User: The target is the phenylpyruvate tautomerase PptA from Ilumatobacter fluminis: MPIANCFVRSDIGPIDVDRVVEVWSVVSGVADEEMTVNVVRGEQGGKRYAATASLTLPSLWSGDDVERLATGLSQALADATGAAADSILVITTLIPSGSVVEAGHLVHW

The starting binder is this nanobody: EVQLVESGGGLVQAGESLRLSCAASGSTSGITSSGWYRQPPGKQREGVAAIMSDGGTAYAESVKGRFAISKANAKNTVYLQMNSLRPEDTAVYYCKVNRLGKNYWGQGTQVTVSS

This is the structural model for those sequences.
């Protein structure tokens, strides 16, 4: 259940979200059917990034998995935007067991 | 709809090479990406390599430098060249294509690497 909420600066061209998922899945080693990528385009002020992403992960992922998922998402966004890697920001949040409702049920791990 | 048939799997010794093929048939226009996934014994399926319609490629870190994905558009076929095989590469390998936002999967081909 890796969830990536991505904000892309509006002057970047349209994002192929299926490509983001494919690249992310391959480089992280995590199956694409477990991933969700949401992309929103809009205005950005202050320090500018081509894309920022909030990566939400269940706390069950190992530290190595978390690293691969976060760095893989950065690579996938750089690929999809055509932007330099230093203009992509990924912030990861780990959530505890019992913080997810899926299909109407509280999820534990 | 798209049908995918993998071939080229088998039993090999560590250090040897194999080449997997994935032939696509049916409605193949509009394929945006093609790739290989694998399922090791007792583990979840994981990504291995992908090739996008513009020729861009991506690889899992564990196979980078040893595996190469390529395609022959005239044959609607995607290849995975697997060199320097290791026992941990043992898995069922699945071809996948994305067409118009939908994933299509092959039936899989077994690769077994003995030490």

Where do they meet?

Reply: At a largely helical patch of charged residues and valines. Every structure and outcome here comes from computational prediction, not measurement. Numbering is sequential along each chain, not by an antibody scheme.

In the binder's CDR2, Ala50 rests against target Glu22, Met52 against Arg19 and Val23, and Ala58 against Val23 and Val26, while Asp54 forms a salt bridge with Arg19. In CDR3, Lys96 pairs with target Glu22 and Asp32, and Asn103 hydrogen-bonds to Asp32. Framework Tyr37 hydrogen-bonds to target Glu22 and Ser25 and lies against Asp32.

User: What does methionine in place of binder Ala58 do?

Reply: It is strongly disfavored by the calculation. Alanine fits against target Val23 and Val26, whereas the longer, flexible methionine yields no reliable binding pose. Extra hydrophobic bulk alone seems insufficient.

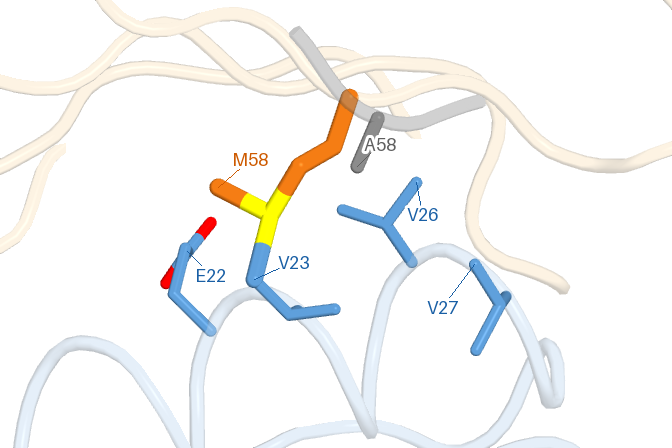
Methionine in place of Ala58 near target Glu22, Val23, Val26 and Val27, with the old side chain gray, the new orange and target residues blue. These views use one predicted model apiece and draw its polar contacts as dashes; the text counts only contacts that most of the models share.

User: And glutamine in place of Lys96 in CDR3?

Reply: This is a far poorer predicted binder than the current lead, still the starting design. Neutral glutamine cannot reproduce the salt bridges to target Glu22 and Asp32, which may be why docking becomes uncertain.

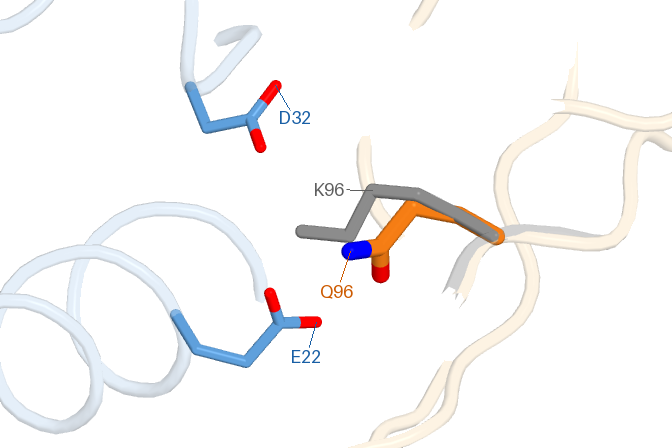
Glutamine in place of Lys96, overlaid on the earlier pose, with target Glu22 and Asp32.

User: What about leucine in place of binder Ala58?

Reply: It is expected to reduce affinity sharply. Leucine is a natural chemical match for target Val23 and Val26, yet no dependable pose emerges. Its branched shape may fit badly where alanine sits.

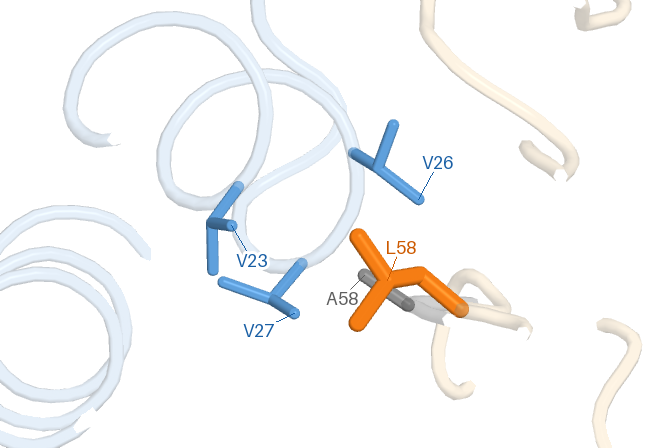
Leucine in place of Ala58, with target Val23, Val26 and Val27.

User: How does glutamate in place of Asn98 in CDR3 fare?

Reply: The substitution is predicted to be highly deleterious. Asparagine only grazes target Asp18, and the variant cannot be placed with confidence. Added negative charge is plausibly repelled by this acidic area.

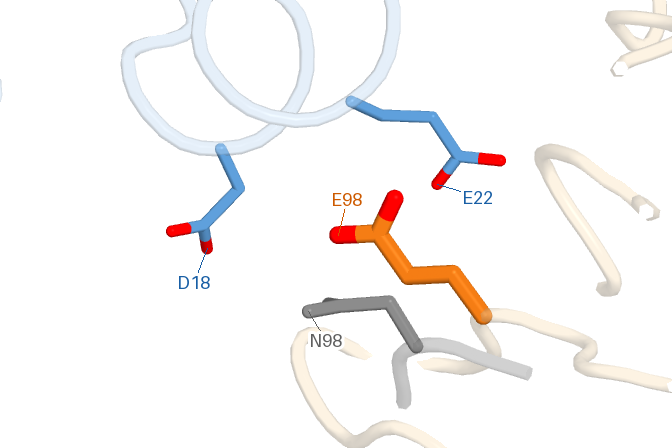
Glutamate in place of Asn98, with target Asp18 and Glu22.

User: And glutamine in place of Asp54 in CDR2?

Reply: That is predicted to destabilize the complex greatly. Aspartate pairs with target Arg19; glutamine is longer and uncharged, and the pose becomes unreliable, suggesting that the charge pair matters.

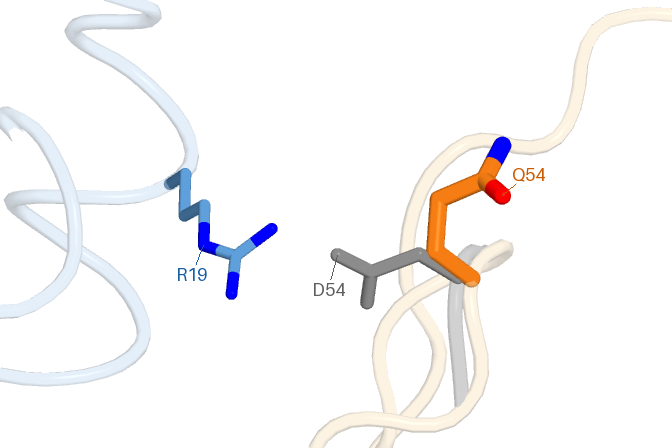
Glutamine in place of Asp54, overlaid on the earlier pose, with target Arg19.

User: What happens with arginine in place of binder Lys96?

Reply: The calculation strongly disfavors it. The positive charge remains, but no clear pose does. Arginine's broad guanidinium group may not fit where lysine's compact amine meets target Glu22 and Asp32.

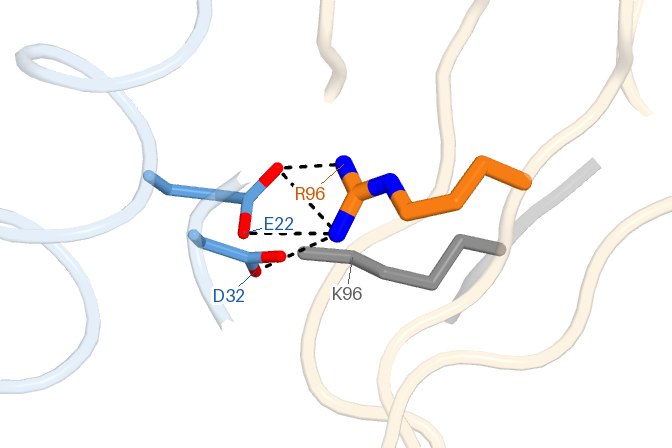
Arginine in place of Lys96, with target Glu22 and Asp32.

User: How about asparagine in place of binder Ala58?

Reply: It makes a much poorer predicted binder. Alanine's packing with target Val23 and Val26 gives way to uncertain docking, perhaps because valines offer a polar amide no side-chain hydrogen bonds.

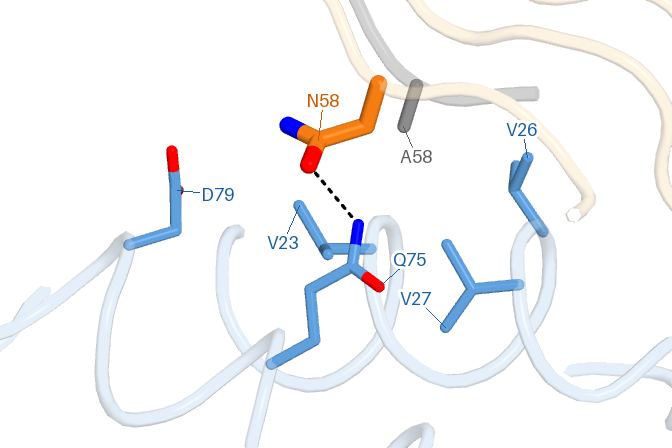
Asparagine in place of Ala58, with target Val23, Val26, Val27, Gln75 and Asp79.

User: And proline in place of binder Lys96?

Reply: Proline is predicted to be severely deleterious. It removes the charge that engages target Glu22 and Asp32 and could also distort the backbone. No trustworthy pose is available to separate these effects.

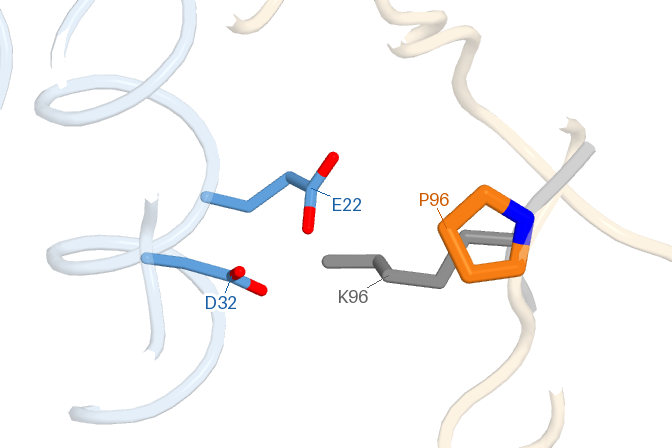
Proline in place of Lys96, overlaid on the earlier pose, with target Glu22 and Asp32.

User: What of tryptophan in place of binder Lys96?

Reply: It is expected to reduce affinity greatly. A bulky neutral ring cannot balance target Glu22 and Asp32, and the binding mode is unresolved. This position appears to need both lysine's charge and its slender shape.

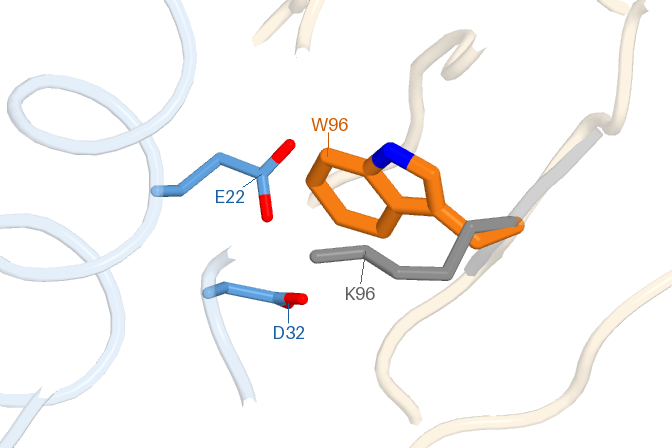
Tryptophan in place of Lys96, overlaid on the earlier pose, with target Glu22 and Asp32.

User: What does serine in place of binder Asp54 do?

Reply: It is heavily disfavored by the calculation. No convincing pose remains. Serine is short where glutamine is long, but both lack the charge to pair with target Arg19, the likely shared cause.

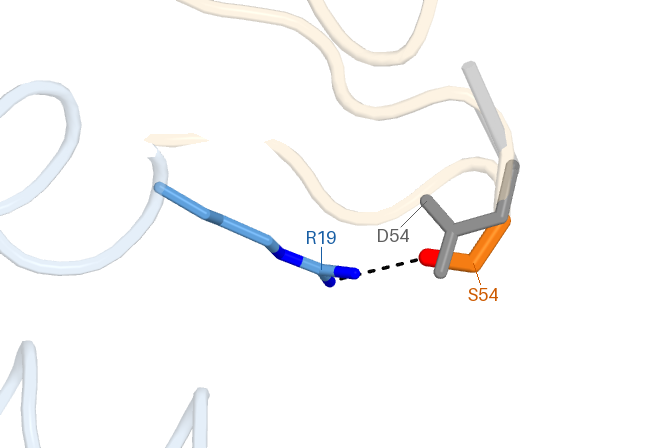
Serine in place of Asp54, with target Arg19.

User: And glycine in place of Met52 in CDR2?

Reply: This is a poorer predicted binder, though by less than in the preceding rounds. Glycine has no side chain to cover target Arg19 and Val23, which probably explains the uncertain placement.

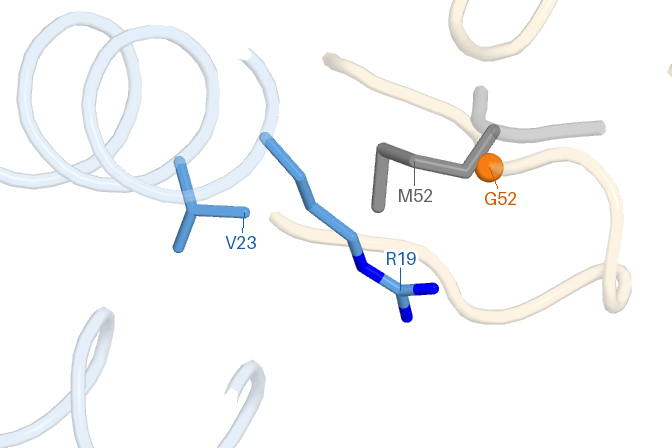
Glycine in place of Met52, with target Arg19 and Val23.

User: How does leucine in place of Gly101 in CDR3 fare?

Reply: It is predicted to destabilize the complex substantially. Glycine just brushes target Asp18, and leucine leaves the docking in doubt. A nonpolar side chain may be a poor neighbor for that carboxylate.

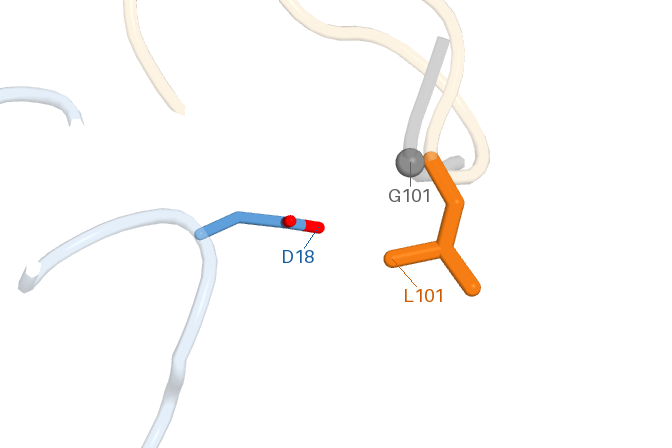
Leucine in place of Gly101, overlaid on the earlier pose, with target Asp18.

User: What about phenylalanine in place of Tyr59 in CDR2?

Reply: The substitution is predicted to be roughly neutral. Either ring only skims target Val26 and Val27, so the hydroxyl seems dispensable. Binder Asn103 loses its hydrogen bond to target Asp32 at little apparent cost. The starting design remains the current lead.

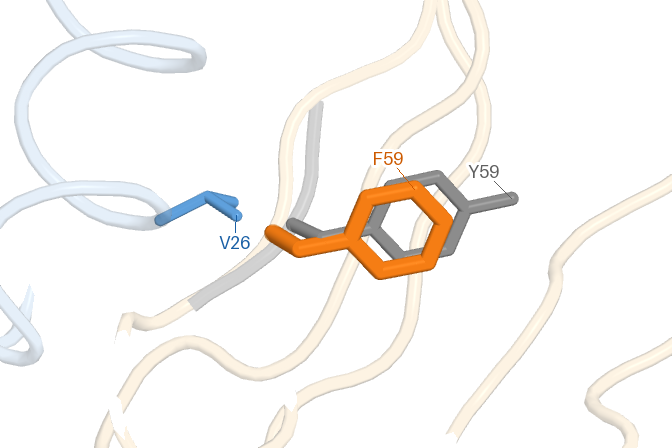
Phenylalanine in place of Tyr59, with target Val26.

User: And asparagine in place of Ala50 in CDR2?

Reply: The calculation disfavors it by a wide margin. Alanine's methyl sits against target Glu22, and the variant has no well-defined pose. There may be too little room for an amide.

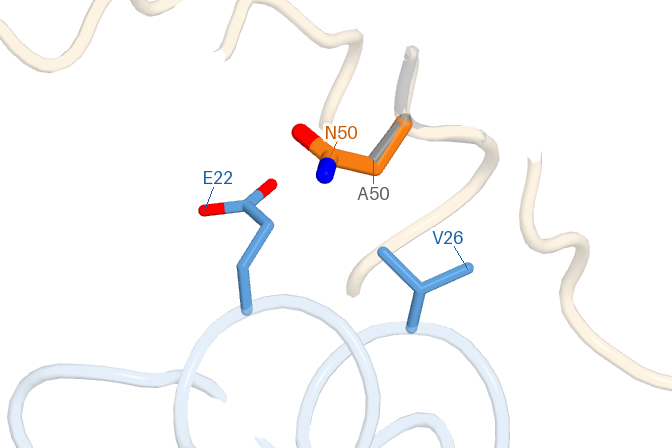
Asparagine in place of Ala50, overlaid on the earlier pose, with target Glu22 and Val26.

User: What happens with threonine in place of binder Met52?

Reply: It is expected to reduce affinity markedly. The pose is unreliable, and short, branched threonine probably cannot reach across target Arg19 and Val23 as methionine does. The contacts do not explain why it fares worse than glycine.

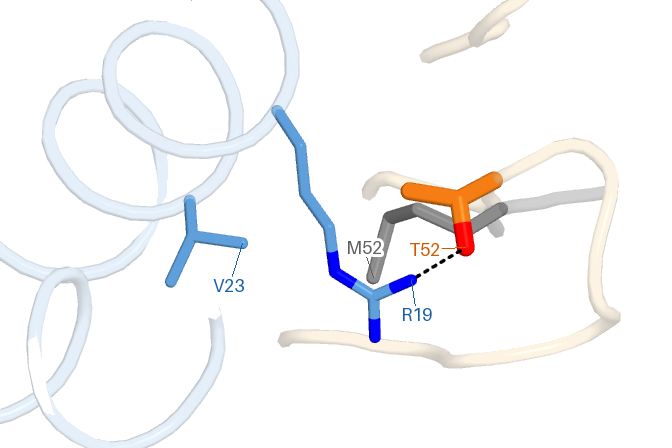
Threonine in place of Met52, with target Arg19 and Val23.

User: How about phenylalanine in place of binder Ala58?

Reply: This is a better predicted binder and becomes the current lead. The ring keeps target Val23, trades Val26 for Val27 and reaches Asp79, while binder Met52 loses its packing with Val23. Since methionine, leucine and asparagine all fare badly here, the gain probably reflects the flat, rigid aromatic shape more than size or hydrophobicity alone.

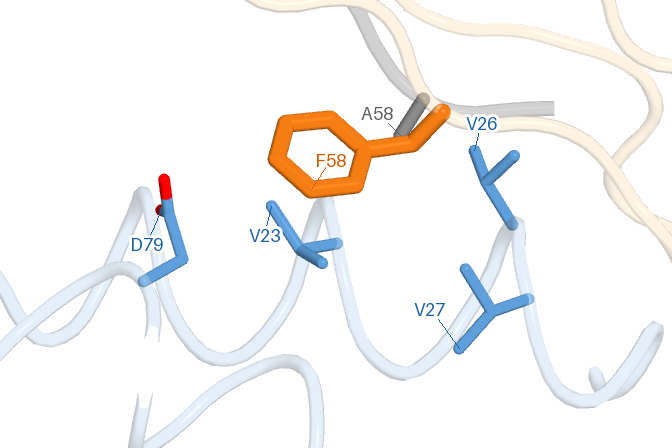
Phenylalanine in place of Ala58, with target Val23, Val26, Val27 and Asp79.

User: And phenylalanine in place of Ser33 in CDR1?

Reply: It is predicted to be strongly beneficial, and joins Phe58 in the current lead. Serine hardly reaches target Glu22, whereas the ring lies against Asp18, Arg19 and Glu22. Charged residues have carbon stems, which likely offer it a packing surface. Binder Met52 also regains target Val23, and binder Lys96 now packs against Glu22.

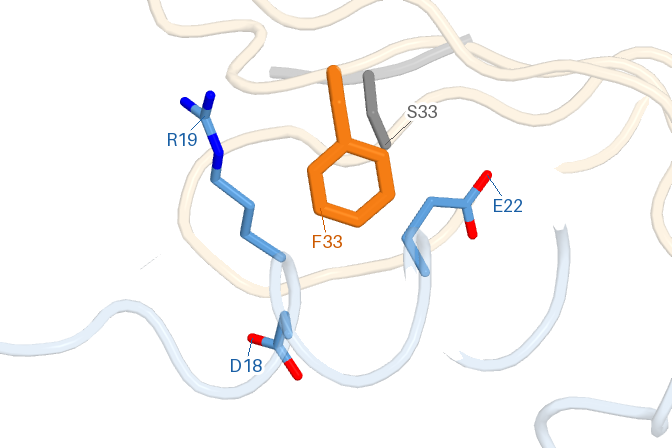
Phenylalanine in place of Ser33, with target Asp18, Arg19 and Glu22.

User: What does arginine in place of binder Gly101 do?

Reply: It is expected to enhance affinity over the current lead, and is kept. Where glycine makes only glancing contact, arginine lies along target Asp18 and forms a salt bridge with it. The contrast with leucine suggests that complementary charge matters, although that round lacks the added phenylalanines.

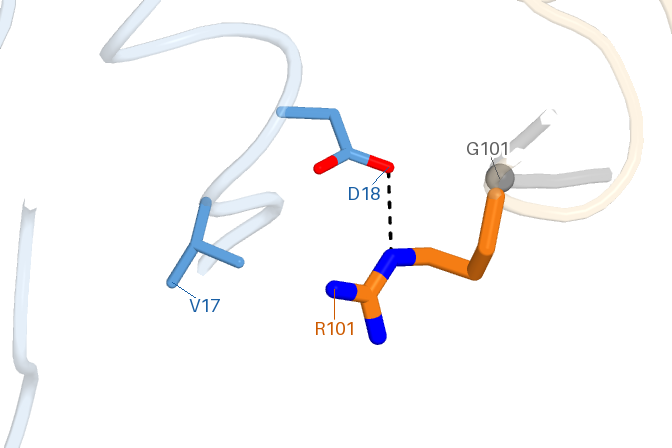
Arginine in place of Gly101, with target Val17 and Asp18.

User: Which design is best overall?

Reply: The one combining Phe33, Phe58 and Arg101, a far better predicted binder than the start, with a confidently modelled interface: EVQLVESGGGLVQAGESLRLSCAASGSTSGITFSGWYRQPPGKQREGVAAIMSDGGTFYAESVKGRFAISKANAKNTVYLQMNSLRPEDTAVYYCKVNRLRKNYWGQGTQVTVSS

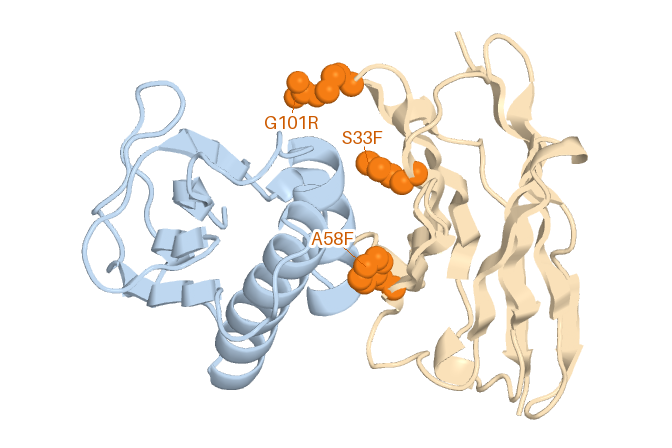
The final complex, with the target pale blue, the binder pale orange and the side chains that differ from the start as orange spheres.

User: What does this target want from a binder?

Reply: The predictions favor matched charges alongside aromatic packing. For charge, they favor binder Lys96 facing target Glu22 and Asp32, binder Asp54 facing Arg19, and binder Arg101 facing Asp18. For packing, they favor phenylalanine at binder position 33, over target Asp18, Arg19 and Glu22, and at 58, against Val23, Val27 and Asp79. The binder's small Ala50 and long Met52 are best retained. Its Tyr37 also contacts target Glu22 and Asp32, though no round tests it.

On the binder, the calculations argue against replacing Lys96, even with arginine, neutralizing Asp54, shortening Met52 or enlarging Ala50 to asparagine. They also disfavor glutamate at 98 or leucine at 101, beside the acidic surface, and methionine, leucine or asparagine at 58, where the aromatic ring is preferred.